# Nanobody design review: the Tox-ART-HYD1 domain-containing protein of Littorina saxatilis

Target sequence: MTVSFFHYTSVSGLRQIISSGRINESSHGNNHAHFGEGTYGTSLSPDEGRGEIARNNWGKHGKYYIRNGKMAMAIEVKIPSDKVKRANHRGRDILVHEGPVKLSDYTYTEWTVPATDYSAYFSDSDDDGADLFDLLSIW

Starting nanobody, numbered sequentially along the chain: EVQLVESGGGLVQAGGSLRLSCAASGSISSIFIMGWYRQAPGKQRVVVASIFNNGDTVYSNSVKGRFTISRDNAKNTVYLQMNSLKPEDTAVYYCWLMTESPDGYWGQGTQVTVSS

Computed backbone of the complex, before any changes:
Amino acid sequence: MTVSFFHYTSVSGLRQIISSGRINESSHGNNHAHFGEGTYGTSLSPDEGRGEIARNNWGKHGKYYIRNGKMAMAIEVKIPSDKVKRANHRGRDILVHEGPVKLSDYTYTEWTVPATDYSAYFSDSDDDGADLFDLLSIW
Amino acid sequence: EVQLVESGGGLVQAGGSLRLSCAASGSISSIFIMGWYRQAPGKQRVVVASIFNNGDTVYSNSVKGRFTISRDNAKNTVYLQMNSLKPEDTAVYYCWLMTESPDGYWGQGTQVTVSS
Repeated sequence: MTVSFFHYTSVSGLRQIISSGRINESSHGNNHAHFGEGTYGTSLSPDEGRGEIARNNWGKHGKYYIRNGKMAMAIEVKIPSDKVKRANHRGRDILVHEGPVKLSDYTYTEWTVPATDYSAYFSDSDDDGADLFDLLSIW
Repeated sequence: EVQLVESGGGLVQAGGSLRLSCAASGSISSIFIMGWYRQAPGKQRVVVASIFNNGDTVYSNSVKGRFTISRDNAKNTVYLQMNSLKPEDTAVYYCWLMTESPDGYWGQGTQVTVSS
């Protein structure tokens, strides 16, 4: 039994992932990683829209990630469910794979993520102060 | 691998200023975000300021208006200009960055002490 593990990234990020053959552990060495060490993804597919996914992944500051290209592309990896931990915190859909995700181990699909209006997911009050979870859970 | 080297910490009187620097070196892929965190004794490490590759910045409310984050892309260096320092700004300040591949890196930290 597998789950769809989506990792959202930039055009440049996807090129680096394909070239190296792996998605690296962004949480490596992070003493404040609340979901543990590993490679982070989500079960949210591109159909959910950039706003919802960015809010899920990066919290109230997700609009800055969109503006910096982190929602341009996705890689979907079919991973056995026993190799993925679900870390649903504060209503967020977060999947954690122990170690890097090696593309040679799994079936994967590359996505171009459709541009969608994300303005309803973020407000001016979201510019007030940084949220530790939003920044330390980035991937 | 990437190494982060912080500098500029020290002892300063309340109301004074310090400028922290953090230089990233090594096999650097595209940097997506850089920032500063701080940790006071007995407290968790918390974000102070972040800067994205397009120049967008985010500040914690406790430092907004007093601190300014900036970066020099040619040198892969991030700065934190700290003005109007208060005793409650006393902490170890950590540089942090994440690349687009992604990889996250922390510096070793630099002590800032603000005396009253």

All structures and effects on binding described here are computational predictions, not measurements.

## CDR2 and CDR3 contacts

Trial 1 changes the binder with N54E and Y59D, and the predicted binding call is a large loss. In the parent, Asn54 hydrogen-bonds to target Asn68, and the Tyr59 backbone pairs with target Gly129. The variant cannot be placed reliably, so neither change can be singled out.

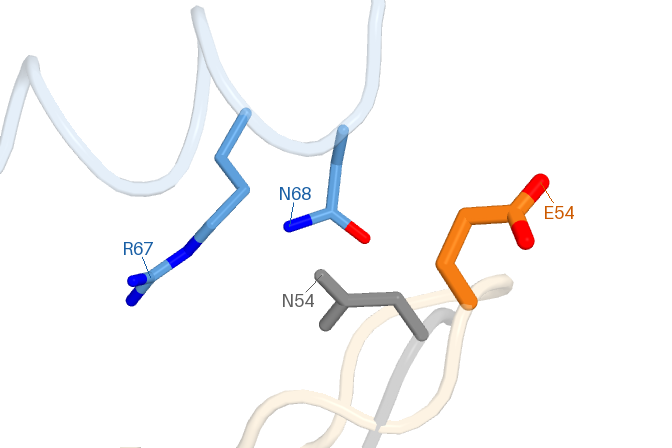
N54E beside target Arg67 and Asn68, with the old side chain gray, the new one orange and target residues blue. In every panel, a dashed line is a polar contact in that particular model; the description keeps to bonds found in a majority of the models.

Taken together, M98L and E100S in trial 2 are predicted to disfavor binding. Met98 rests against target Ile138 and Trp139, whereas leucine only grazes Ile138. Ser100 trades glutamate's hydrogen bond to target Ser10 for a backbone bond to Thr9. Thinner hydrophobic packing is a plausible cause.

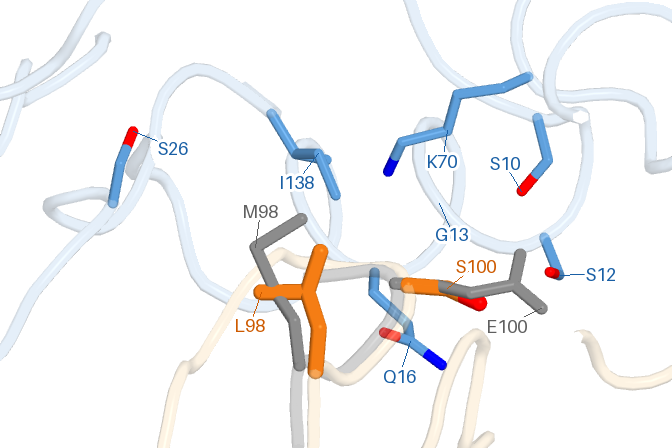
E100S and M98L with target Ser10, Gln16 and Ile138.

As for S29V, S50F, N54L and V58A in trial 3, the modelled binder ends up binding worse. Val29 and Phe50 gain packing on target Gln16 and Leu136, respectively. However, Leu54 cannot make the side-chain hydrogen bond to target Asn68, and Ala58 gives up target His61 and Ala130 while picking up Leu132. These losses may outweigh the added packing.

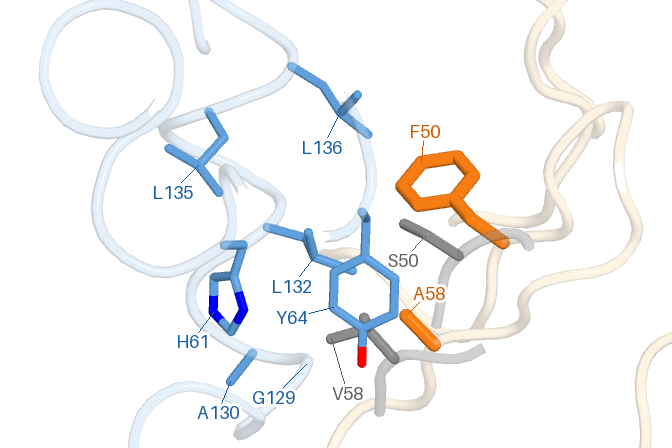
V58A and S50F with target His61, Tyr64, Leu132 and Leu136.

In trial 4, S30T, I33F, D56P and V58Y are expected to weaken the complex greatly. The parent's Asp56 forms a salt bridge with target Arg67, which proline cannot supply, and its Val58 sits against target His61, Tyr64 and Ala130, where tyrosine may be too large. No dependable pose is available to check either idea.

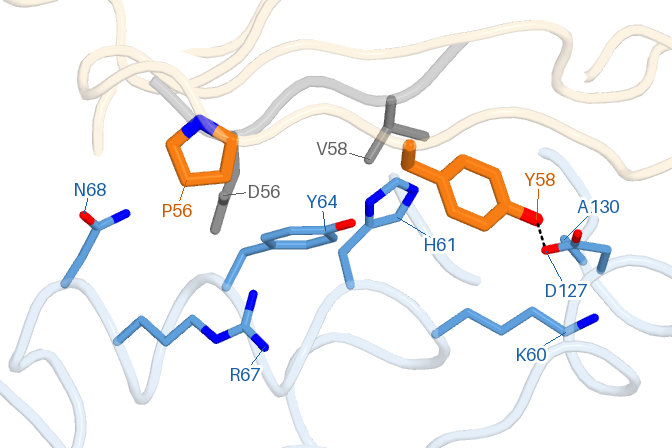
V58Y and D56P with target His61, Tyr64 and Arg67.

With V58F, W96Y, E100G and G104N in place in trial 5, predicted engagement is far worse than the parent's. The variant's position is uncertain. The changes enlarge Val58, alter the ring that meets target Ile138 and remove the glutamate that bonds to target Ser10, any of which could matter.

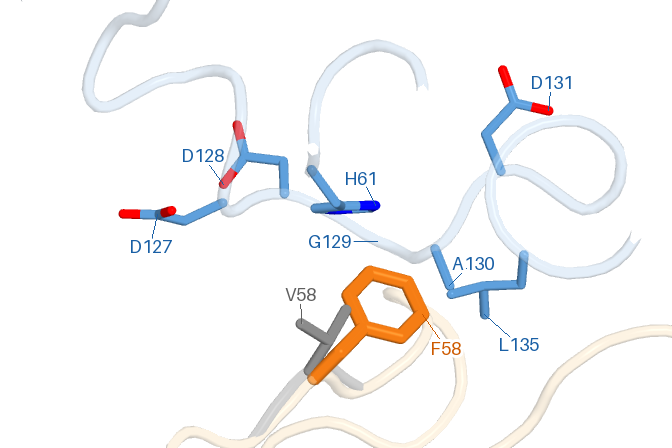
V58F laid onto the parent's pose, near target His61, Ala130 and Leu135.

The computed call for M98I and S101N, both in CDR3, is a large loss in trial 6. Branched isoleucine may not reproduce methionine's reach to target Ile138 and Trp139, while the parent's Ser101 only brushes target Gln16, Ile17 and Asn24. Without a reliable pose, the cause stays open.

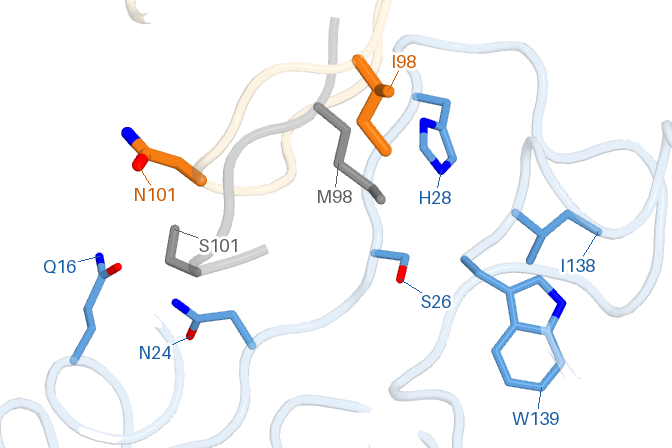
M98I and S101N with target Gln16, Asn24, Ile138 and Trp139.

As a pair, Y59F and P102E in trial 7 appear to disfavor binding in the model. Pro102 lies against target His7 and Ser26; glutamate adds hydrogen bonds to target His7 and Thr9 and a salt bridge with Lys70. Meanwhile, binder residues 59 and 61 lose their bonds to target Gly129, so gains at one site may come at another's expense. The starting design remains the parent.

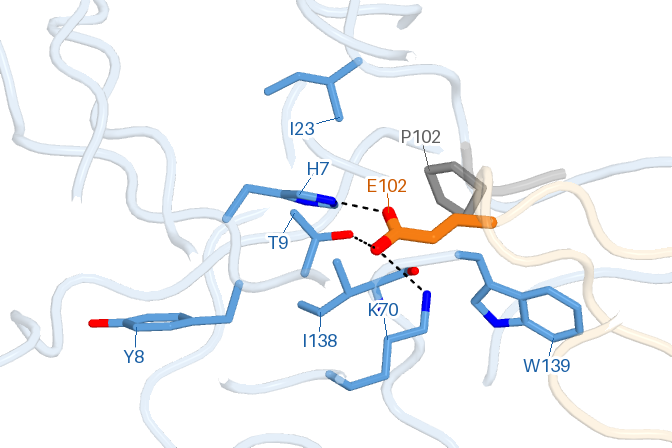
P102E with target His7, Thr9, Lys70 and Trp139.

## The target's Tyr64–Asn68 helix and C-terminal segment

As for F32Y, V58I, Y59F and D103G in trial 8, the binder is predicted to bind better, and all four carry forward. Tyr32 in CDR1 keeps its ring contacts and adds a hydrogen bond to the backbone of target Asn68. Ile58 retains valine's partners, while Phe59 loses the backbone bond to target Gly129. Gly103 exchanges aspartate's contact with target Asn24 for a backbone pairing with Ser137, perhaps allowed by glycine's flexibility. The credit cannot be divided.

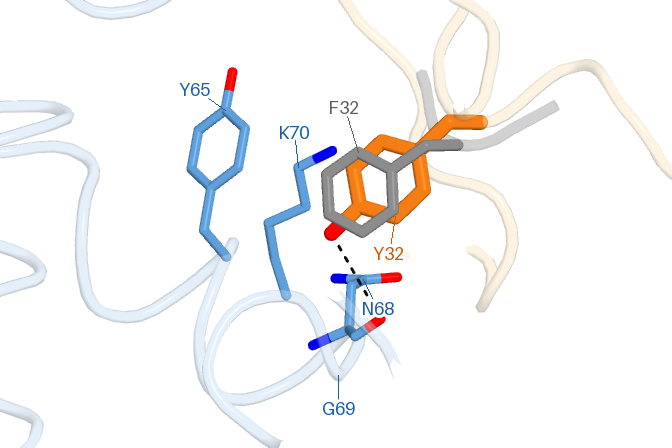
F32Y with target Tyr65, Asn68 and Lys70.

In trial 9, F52V and G103N are expected to weaken the complex sharply. The parent's Phe52 spans target Tyr64, Tyr65 and Asn68, a surface valine probably cannot cover. Asparagine may also disturb the backbone pairing with target Ser137, although no trustworthy pose emerges to show this.

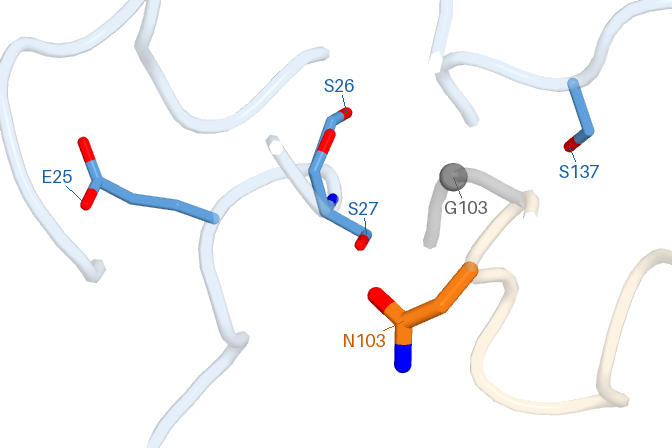
G103N laid onto the parent's pose, near target Ser26, Ser27 and Ser137.

With Y32F and I58L in trial 10, the target is predicted to be engaged about as well as by the parent, which is kept. Phe32 loses the bond to target Asn68 but preserves the ring's packing, and Leu58 holds target His61 and Tyr64 while releasing Ala130. The pose shifts, bringing binder Tyr37 and Val47 onto target Phe133. The hydroxyl at position 32 seems dispensable.

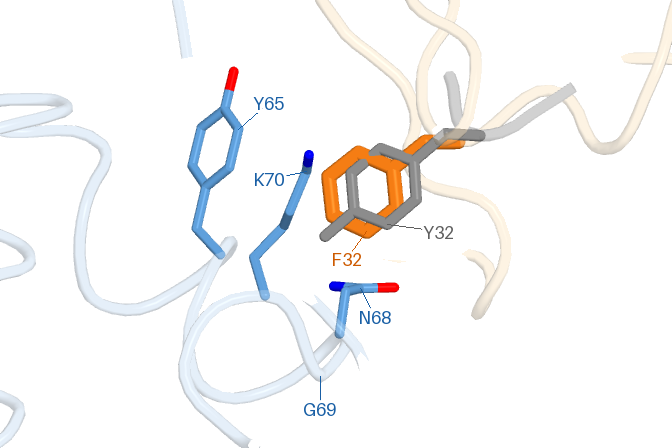
Y32F with target Tyr65, Asn68 and Lys70.

The predicted call for S50L and F52Y in trial 11 is a large loss. In the parent's CDR2, Ser50 just reaches target Leu135 and Phe52 lies along the target helix. Extra bulk or a partly buried hydroxyl could spoil that fit, but the variant has no settled placement.

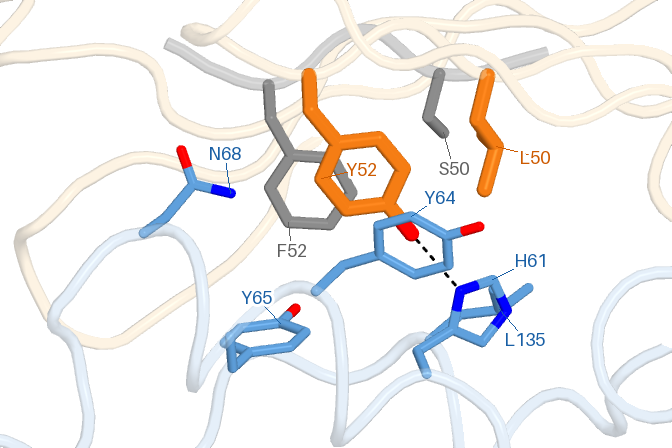
F52Y and S50L with target Tyr64, Tyr65, Asn68 and Leu135.

## The CDR3 loop and the CDR1–CDR2 patch

Taken together, D56E, P102I, G104R and Y105E in trial 12 are predicted to disfavor binding strongly. The parent's Asp56 contacts target Tyr64 and Asn68, and its Pro102 meets target Ser26, Ser27 and Trp139. Binder Gly104 and Tyr105 make little or no contact, though replacing them could reshape the loop. The new contacts cannot be assigned.

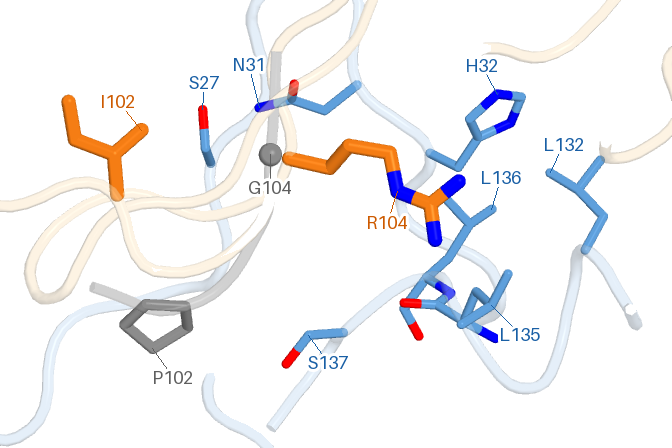
P102I and G104R laid onto the parent's pose, near target Ser27, Leu136 and Ser137.

As for F52L, N54R, G103S and G104D in trial 13, the modelled binder ends up binding far worse. CDR2 gives up both the ring and the amide that meet target Asn68, and CDR3 loses flexible glycines beside target Ser137 and Ser27. With no credible pose, these effects cannot be separated.

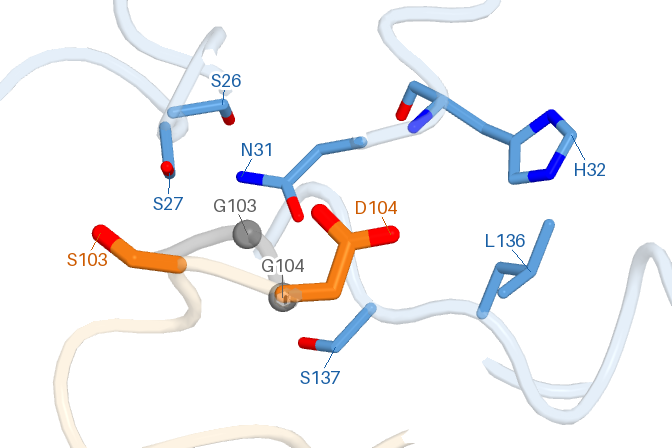
G104D and G103S laid onto the parent's pose, near target Ser27, Leu136 and Ser137.

In trial 14, Y32F, I33M, N53P and F59Y are expected to strengthen the complex, and this variant becomes the parent. Ile33 has no steady contact, whereas the longer Met33 reaches target Tyr65 and Leu135. Pro53 settles against target Asn68, which asparagine only skims. Positions 32 and 59 return to their starting residues, giving up the Tyr32 hydrogen bond. The added packing is a likely contributor, though binder Glu100 and Ser101 also gain hydrogen bonds.

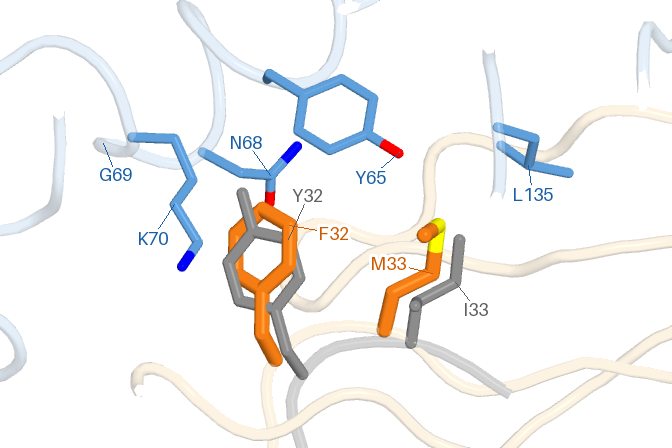
Y32F and I33M with target Tyr65, Asn68 and Leu135.

With F52L, Y59R, P102V and G104P in trial 15, computed engagement falls far below the parent's. Leu52 loses target Tyr65, and position 59 stays peripheral. Residue 102 moves from target His7 to Asn24, while Pro104 swaps glycine's backbone bond to target Ser27 for contact with Leu136. The missing aromatic ring and a stiffened backbone are both plausible causes.

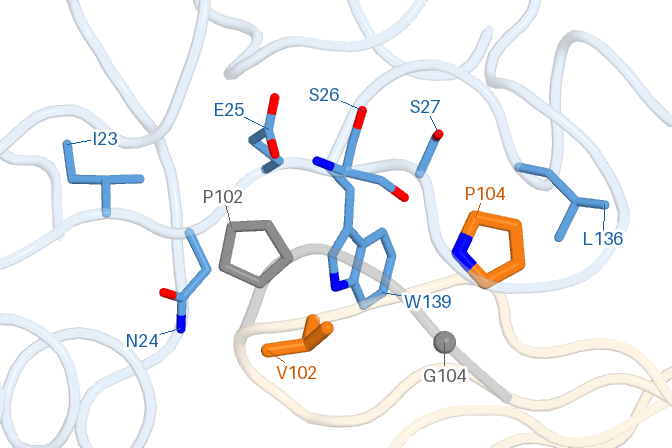
P102V and G104P with target Asn24, Ser27 and Leu136.

The predicted call for S101P and P102N in trial 16 is a gain, and both are kept. Ser101 hydrogen-bonds to target Gln16; proline instead nestles against target Gly13, Gln16 and Ile17, and its backbone bonds to Lys70. Asn102 leaves target His7 to bond with the Asn24 backbone and lie against Trp139. Shifting the proline by one position seems to offer a nonpolar ring to the target helix and an amide to the nearby loop.

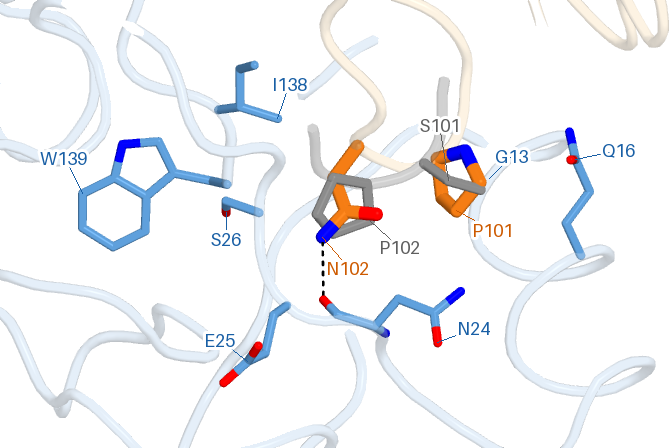
P102N and S101P with target Gly13, Gln16, Asn24 and Trp139.

## The whole interface

The best design comes from trial 16. It carries I33M, N53P, V58I, S101P, P102N and D103G, and is predicted to bind far better than the start, with a confidently modelled interface.

Final sequence: EVQLVESGGGLVQAGGSLRLSCAASGSISSIFMMGWYRQAPGKQRVVVASIFPNGDTIYSNSVKGRFTISRDNAKNTVYLQMNSLKPEDTAVYYCWLMTEPNGGYWGQGTQVTVSS

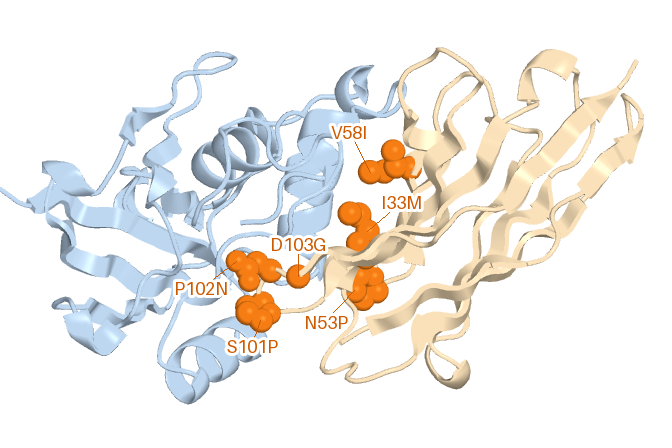
The final complex, with the target pale blue, the binder pale orange and side chains that differ from the start as orange spheres.

Around the target's His61–Asn68 helix, the predictions favor an aromatic ring at binder position 32, Phe52, the hydrogen-bonding Asn54 and the acidic Asp56, with Pro53 alongside. Position 58 suits a medium aliphatic side chain such as valine, isoleucine or leucine. The target's C-terminal leucines take hydrophobic cover from binder Met33, Tyr37, Val47, Trp96 and Trp106. In CDR3, the favored arrangement is a polar Glu100, a proline ring at 101, an amide at 102 and glycines at 103 and 104.

The predictions argue most against replacing binder Phe52 or Gly104, since every such variant fares far worse. Losses also accompany every replacement of Asn54, Asp56, Met98 or Glu100, bulky residues at 50, and alanine or aromatics at 58. Because each trial combines changes, these preferences are inferences about individual positions.